Editing a minibinder against a fasciclin family protein

The binder covers a patch on a fasciclin family protein from Bacteroidota, made up of one helix, the loop that follows it, and a neighboring strand and loops. The surface mixes nonpolar side chains with charged ones. The binder is a 69-residue miniprotein that lays two helices across it. All structures and binding changes described here are computational predictions, and none has been confirmed by measurement.

Target sequence: MKYPTILVCLFFTLCFSLSAQEITTANSPLVGASGESIVNSTANSKNHQTLLAVMRATDLEELLDQSGPFTVFAPSDRAFENLSGKSVKDLLDPKNKKELKDLLTYHIVAGYISASKILKAMCRGKGKATFTTVQGDTITATMKGIDIILTDSFGNKATIVVADSNQKNGVIHEIDSVILPGKI

Starting binder: SSEKAFKKLEKIFEKKEKAYEKAKKKLEKKLKKTKNKKERKKIKKLLRALKTIFIFTLILMLQDVLKKA

Backbone model:
Amino acid sequence: MKYPTILVCLFFTLCFSLSAQEITTANSPLVGASGESIVNSTANSKNHQTLLAVMRATDLEELLDQSGPFTVFAPSDRAFENLSGKSVKDLLDPKNKKELKDLLTYHIVAGYISASKILKAMCRGKGKATFTTVQGDTITATMKGIDIILTDSFGNKATIVVADSNQKNGVIHEIDSVILPGKI
Amino acid sequence: SSEKAFKKLEKIFEKKEKAYEKAKKKLEKKLKKTKNKKERKKIKKLLRALKTIFIFTLILMLQDVLKKA
């Protein structure tokens, strides 16, 4: 009891300088934790409309809505805009369905993997944690400063910008870049 | 010796996690009993702050061990 009060006071000073933005309201665990699936939370998000469209185009919406638990590393809409310079419409072309499905499932790991579990896995791996995705290839988590960095099969990096968005059937971690599997 | 530091850190993480879960459960129980919208909002803010402090504490401790390794 005593430690939460002291830690909260100390951290408020840091939070004011780092979190002047409204980080918490759109991604509150309480909004998603009791009543929303991963799909419903994605659908209600201002920043994940491309991800929702990918879930629908790959016919994985129902699986992600009704099964689990899943951990989803969710690129923001801006992260998708930076991918290869291609438009969202080109990405969603039915010709690309298999590639898109491999891409989506590369962002998904089976189970509830919270930020604290990622950090604990890094302890066991002496600074490095490896997770096998639903697609089958691995992602690697490391630290850069205070940030948790995901590294894909090509060595590309994505930063977790909002962690631990708890949902009924899993957890969502927002990332700032799309990660790519080694085999498509 | 660096392996010993990571093993010691893992044990500390477990202790911190247990303390966090205990504090979280107390606030969640209080939130369940609280009907006033203003007080519920305050408790939700405390839950977010508690989680942020917990994760940031783990990050700083891991970062410190990594710098020394």
């Amino acid at each position: 009891m005593k430690y939460p009060t002291i830690l909260v006071c100390l951290f408020f000073t840091l939070c004011f300088s780092l979190s002047a933005q409204e980080i918490t309201t759109a991604n509150s665990p309480l909004v998603g934790a009791s009543g929303e699936s991963i799909v419903n939370s994605t659908a209600n998000s201002k920043n994940h409309q491309t991800l929702l469209a990918v879930m629908r185009a790959t016919d994985l919406e129902e699986l992600l809505d009704q099964s689990g638990p899943f951990t989803v590393f969710a690129p923001s809409d801006r992260a998708f805009e930076n991918l290869s310079g291609k438009s969202v419409k080109d990405l969603l072309d039915p010709k690309n369905k298999k590639e898109l499905k491999d891409l989506l499932t590369y962002h998904i790991v089976a189970g509830y993997i919270s930020a604290s579990k990622i950090l604990k896995a890094m302890c066991r791996g002496k600074g490095k944690a490896t997770f096998t995705t639903v697609q089958g290839d691995t992602i690697t988590a490391t630290m850069k400063g205070i940030d948790i960095i995901l590294t894909d099969s090509f060595g590309n990096k994505a930063t977790i910008v909002v962690a631990d968005s708890n949902q009924k059937n899993g957890v969502i971690h927002e990332i700032d870049s799309v990660i790519l599997p080694g085999k498509i | 010796s660096s392996e010993k530091a990571f093993k010691k850190l893992e044990k500390i993480f477990e202790k911190k996690e247990k303390a966090y879960e205990k504090a979280k459960k107390k606030l969640e129980k209080k939130l369940k009993k609280t009907k006033n919208k203003k007080e519920r909002k305050k408790i939700k803010k405390l839950l977010r702050a508690l989680k942020t402090i917990f994760i940031f504490t783990l990050i700083l401790m891991l970062q410190d061990v990594l710098k020394k390794a």

In what follows, residues numbered above 100 belong to the target and the rest to the binder. At the start, the binder's first helix sets F6, L9 and F13 along the target surface from L119 to K126, while E3, E10 and E17 form salt bridges with K126, R124 and K120, respectively. The second helix brings F54, I55, L58, I59, L62 and L66 against the region spanning A115, S116, L119, M122, M143 and I146. Each design is made from, and compared with, the best one so far, called the parent.

1. The I59L+L60Q variant is predicted to bind the target about as well as the parent. Both edits lie in the second helix. L59 keeps the contacts of I59 with L119, M143 and I146 and also reaches I148, as the binder settles into a somewhat different position. L60 is clear of the target, and Q60 only grazes I146. Exchanging one aliphatic isomer for another appears to suit this nonpolar patch without improving on it. The starting design remains the parent.

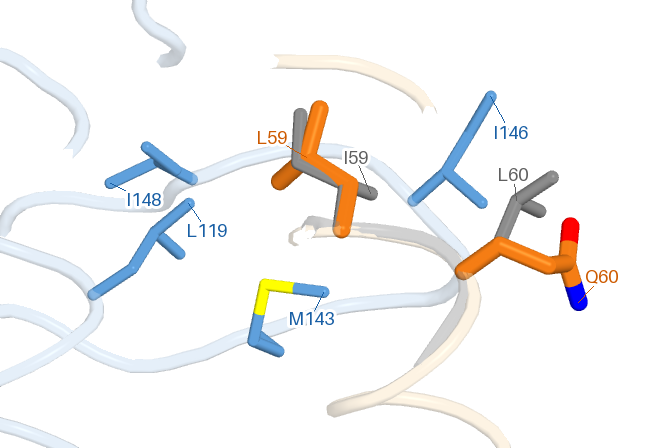
I59L+L60Q near target L119, M143, I146 and I148, with the old binder overlaid on the new pose; old side chains are gray, new ones orange and target residues blue. In every panel, a dashed line is a polar contact in that particular model; the text follows the consensus of the predictions, so the two can differ.

2. Modeling suggests that with A5M+Q63R the binder gains affinity. Position 5, in the first helix, has no lasting contact with the target as either alanine or methionine. Near the end of the second helix, Q63 rests against G145, and R63 extends that contact to I146. The long stem of arginine may cover more of this loop while leaving its charge in solvent. However, the binder also moves, and an indirect effect of M5 cannot be excluded. This design becomes the parent.

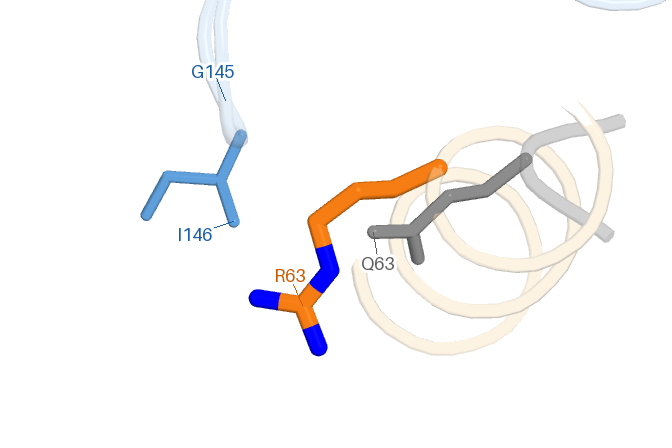
Q63R beside target G145 and I146.

3. If you make I55Y+I59T, predicted binding falls sharply. I55 lies against A115 and S116, whereas the larger Y55 leaves S116 and reaches L119 and I148. T59 keeps the same neighbors as I59 but offers them less nonpolar surface. The binder changes position, bringing F56 against I146. The tyrosine ring may be too bulky here, or threonine too small, and the pair does not distinguish these possibilities. Neither edit is kept.

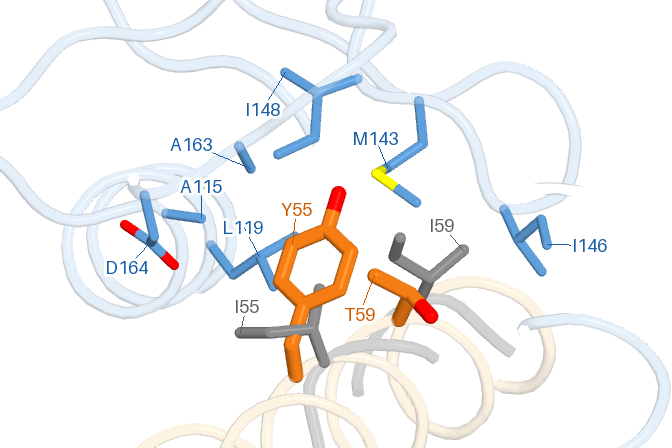
I55Y+I59T among target A115, L119, M143, I146, I148, A163 and D164.

4. F6D+K16T is computed to be strongly unfavorable for binding. In the parent, the F6 ring lies against C123 and K126, while K16 does not engage the target. The variant cannot be placed on the target with confidence, so its contacts are unknown. Replacing a broad nonpolar ring with a short carboxylate is the likelier cause, although threonine could also weaken the first helix. The parent stands.

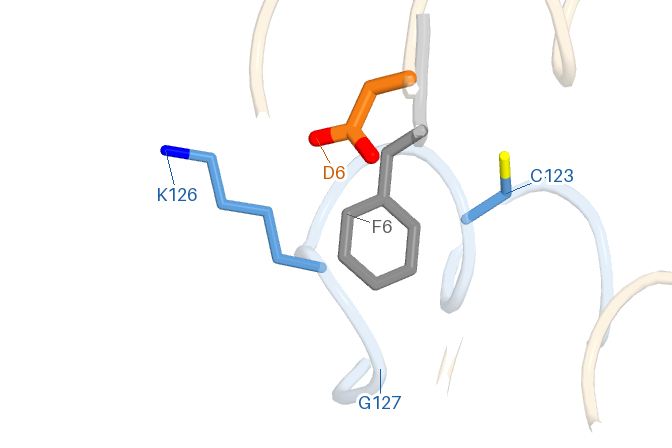
F6D near target C123, K126 and G127, with the variant overlaid on the earlier design's pose.

5. With E14T+I59Q, predicted affinity stays about level with the parent. E14 has no persistent partner, but T14 forms a hydrogen bond to K120. Q59 still lies against L119 and M143, and it exchanges nonpolar contact with I146 for a hydrogen bond to that residue's backbone. In the adjusted pose, E10 meets C123 and F56 meets I146. Position 59 thus seems able to hold a polar group when the side chain is long enough to find a partner. The edits are not carried forward.

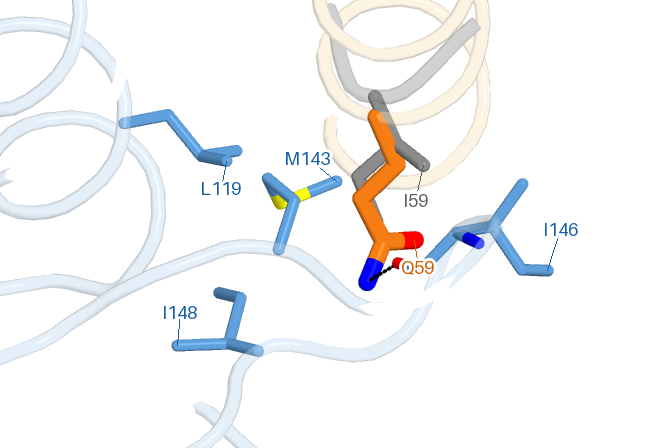
I59Q among target L119, M143, I146 and I148.

6. The F6I+F56I variant is predicted to be a much worse binder than the parent. I6 still touches C123 and K126, and I56 sits against I146, which F56 only brushes. The surrounding interface rearranges, however. F13 loses C123, I55 loses S116 and R63 loses G145, while L62 gains C123 and hydrogen bonds form from E17 to S116 and from K51 to the A163 backbone. A compact, branched side chain may be a poor substitute for the flat ring at position 6, even with the same neighbors, though F56I may contribute. Both edits are dropped.

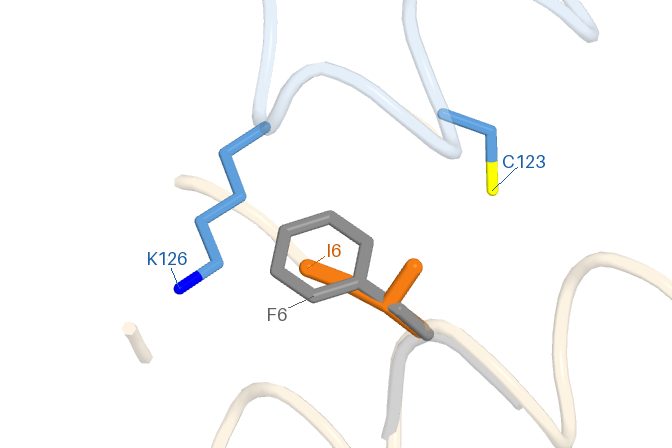
F6I against target C123 and K126, with the old binder overlaid on the new pose.

7. In the model, F6L+R63E costs the binder affinity. L6 retains contact with C123 and K126, and E10 picks up C123 as the binder moves. E63 stays by G145 but no longer reaches I146, undoing the contact that arrived with arginine. Either the loss of the ring or the shorter, oppositely charged residue at position 63 could account for the decline. The parent is unchanged.

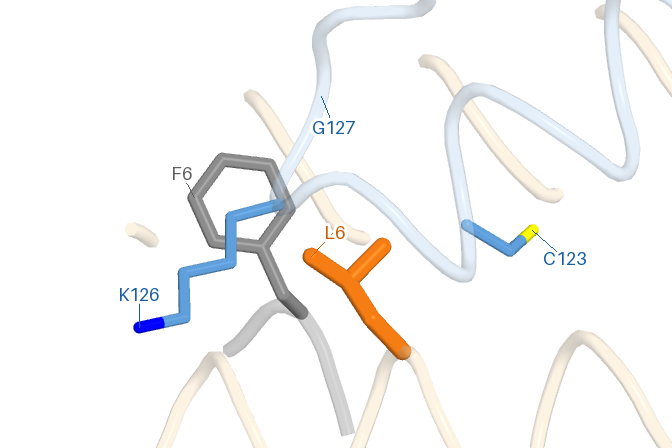
F6L beside target C123, K126 and G127.

8. Make F13I+L62M, and binding is expected to go up. I13 holds L119 and K120 but gives up the contact F13 has with C123. On the second helix, M62 adds L119 to the M122 and M143 contacts of leucine. The binder reseats, so that F6 reaches G127 and E10 lies along K120 and C123, while I55 leaves S116 and I59 leaves L119. A smaller residue on one helix and a longer, flexible one on the other may fit better around L119, but their contributions cannot be separated. This design becomes the parent, with A5M+Q63R retained.

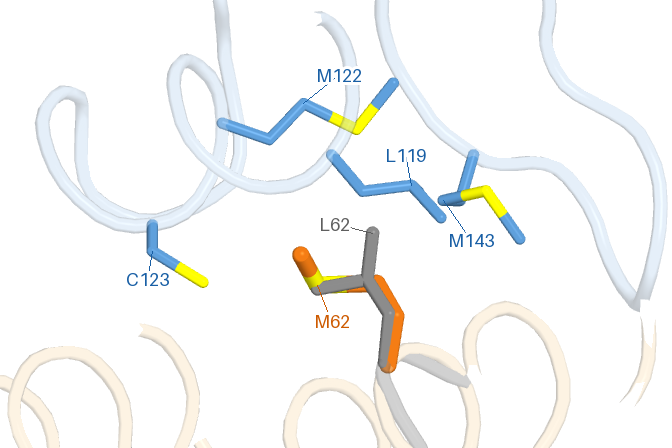
L62M among target L119, M122, C123 and M143, with the old binder overlaid on the new pose.

9. E10D+I13M is predicted to be unfavorable for binding. D10 preserves the salt bridge to R124 but, being one methylene shorter, loses contact with K120 and C123. M13 keeps L119 and K120 and touches C123, as phenylalanine did. Elsewhere, E17 loses its hold on S116 and I55 regains that residue, while salt bridges form from E3 to K126 and from E14 to K120. These added charge pairs do not compensate, which suggests that close fit along the target helix matters more. Neither edit is kept.

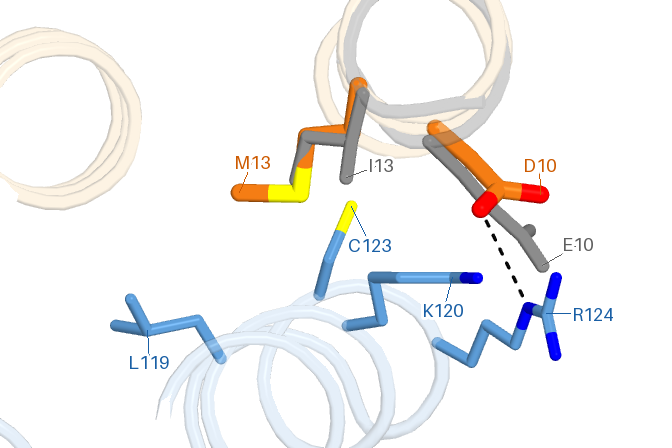
E10D+I13M near target L119, K120, C123 and R124, with the old binder overlaid on the new pose.

10. For E10D+F54V, computed affinity is greatly diminished relative to the parent. The edits shorten the glutamate that spans K120, C123 and R124 and remove the ring that rests on S116. No reliable bound arrangement emerges. Because E10D is accompanied by a smaller loss in design 9, F54V plausibly adds damage of its own, perhaps because valine covers less surface and favors helices poorly. The parent is retained.

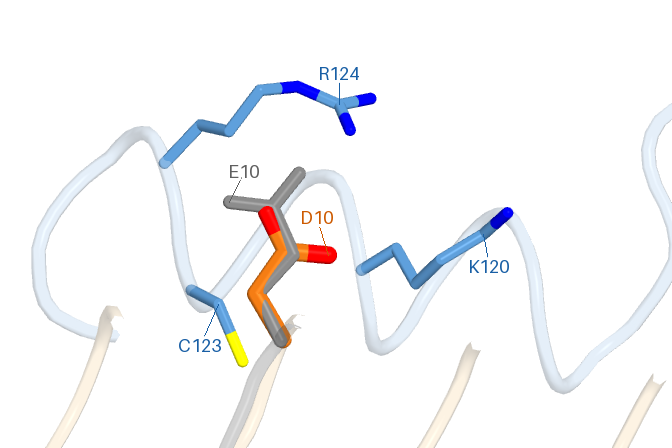
E10D near target K120, C123 and R124, with the variant overlaid on the earlier design's pose.

11. The K32R+F56R variant is modeled as roughly the parent's equal in binding. Position 32, in the first helix, stays away from the target with either basic residue. F56 only skims I146, and R56 makes no lasting contact. The ring at position 56 therefore appears dispensable, which points toward F6I as the more likely source of the loss in design 6. The edits are not adopted.

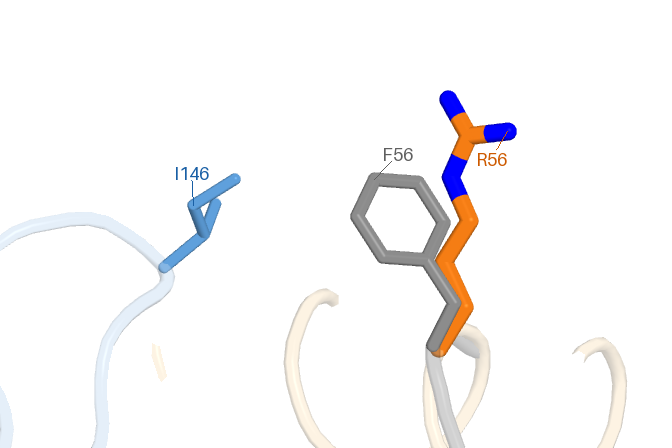
F56R near target I146.

12. Modeling suggests that with E14T+L60I the binder keeps its affinity. E14 lies against K120 in this parent, and T14 hydrogen bonds to it instead, as in design 5. Position 60 remains at the fringe of I146, and E3 slips away from K126 as the binder adjusts. These peripheral contacts seem to be exchangeable at little cost or benefit. The parent stays the same.

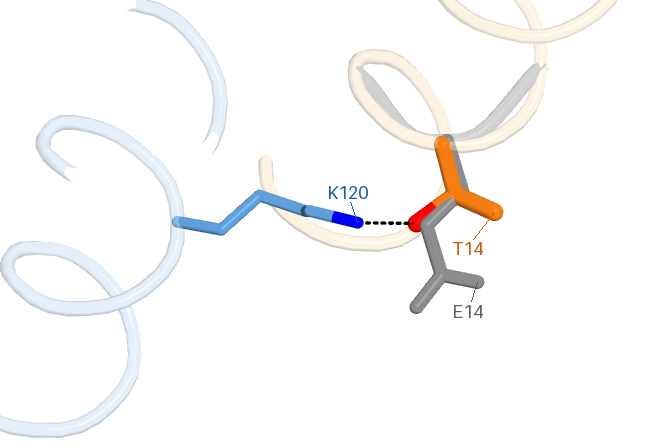
E14T beside target K120, with the old binder overlaid on the new pose.

13. If you introduce F6Q+L60M, predicted binding drops steeply. F6 covers C123, K126 and G127 in the parent, whereas L60 hardly reaches I146. The modeling leaves the variant's placement uncertain. Since designs with glutamine or isoleucine at position 60 hold their ground, the polar replacement for F6 is the more probable cause. Both edits are discarded.

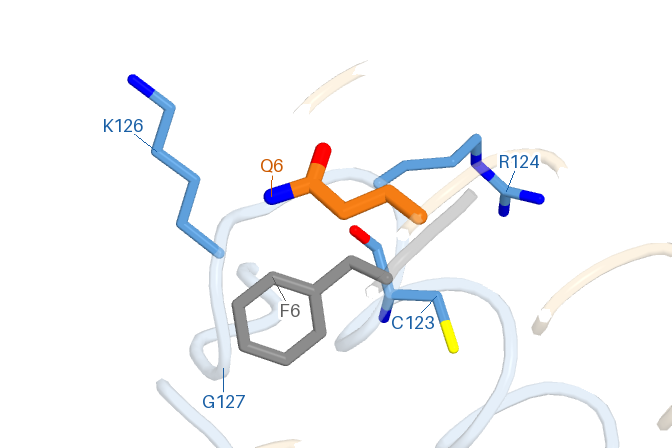
F6Q near target C123, R124, K126 and G127.

14. E3I+F6A is predicted to be highly unfavorable for binding. I3 lacks the contact E3 makes with K126, and A6 only grazes C123, so both positions lose their hold on the target loop. Further along the helix, E10 loses C123, I13 loses L119 and E14 loses K120, although M62 on the other helix gains C123. The pattern suggests that F6 helps seat the whole first helix, particularly as the E3 contact disappears without evident cost in design 12. The parent is kept.

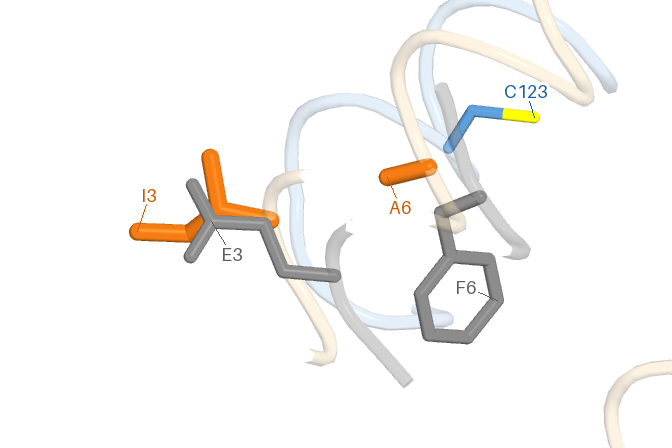
E3I+F6A near target C123, with the old binder overlaid on the new pose.

15. With K18H+I55K, expected affinity falls far below that of the parent. Neither K18 nor H18 engages the target. K55 keeps the contact of I55 with D164 and adds a hydrogen bond to the A163 backbone, but it forms no salt bridge with the aspartate. The binder shifts and L58 loses L119. A long, charged side chain here may displace the second helix from its nonpolar contacts, though K18H is not tested alone. The edits are not kept.

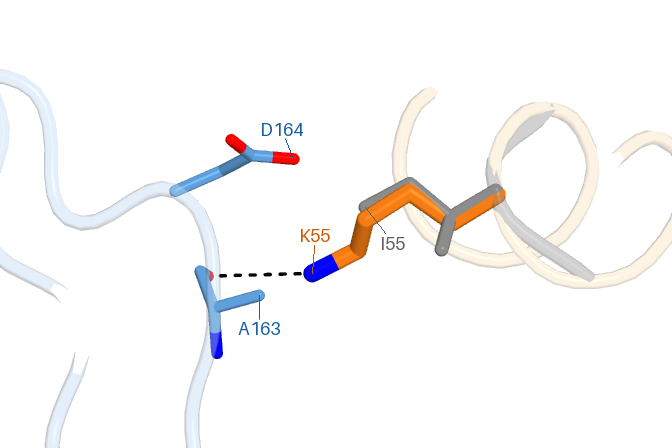
I55K beside target A163 and D164, with the old binder overlaid on the new pose.

The best design overall is design 8, which carries A5M+F13I+L62M+Q63R. It is predicted to bind far better than the starting design, and its interface is modeled with confidence.

Final binder: SSEKMFKKLEKIIEKKEKAYEKAKKKLEKKLKKTKNKKERKKIKKLLRALKTIFIFTLILMMRDVLKKA

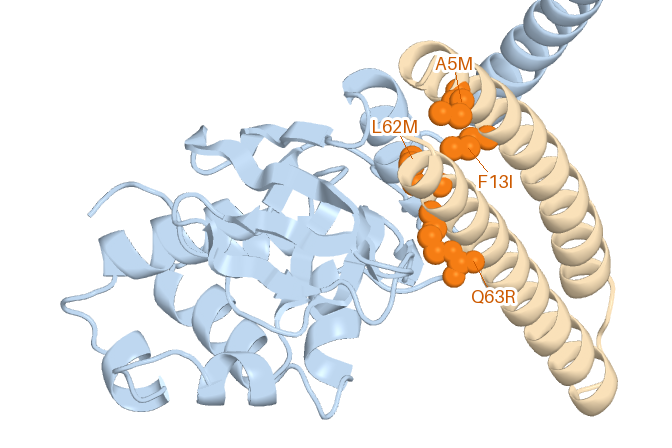
The final complex, with the target in pale blue, the binder in pale orange and side chains that differ from the start as orange spheres.

The predictions favor a binder that fits closely around target L119, M122, C123 and M143, although the paired edits make each positional preference an inference. On the first helix, they favor phenylalanine at position 6 against C123, K126 and G127, since every design replacing it fares worse, even with another nonpolar residue. Position 10 suits glutamate, which is long enough to lie along K120 and C123 while pairing with R124. Isoleucine at 13 and methionine at 62 work well together on L119.

On the second helix, the predictions favor keeping phenylalanine at 54 against S116, isoleucine at 55, and arginine at 63 over G145 and I146. L9, E17, L58 and L66 also contribute contacts, and K51 bonds to the D164 backbone, but these positions are untested. Position 59 accepts isoleucine, leucine or glutamine, and positions 14, 32, 56 and 60 appear tolerant. The changes to avoid are removing the ring at 6, shortening the side chains at 10 or 54, and placing a bulky or charged residue at 55. An extra hydrogen bond or salt bridge is not predicted to repay a poorer fit against this surface.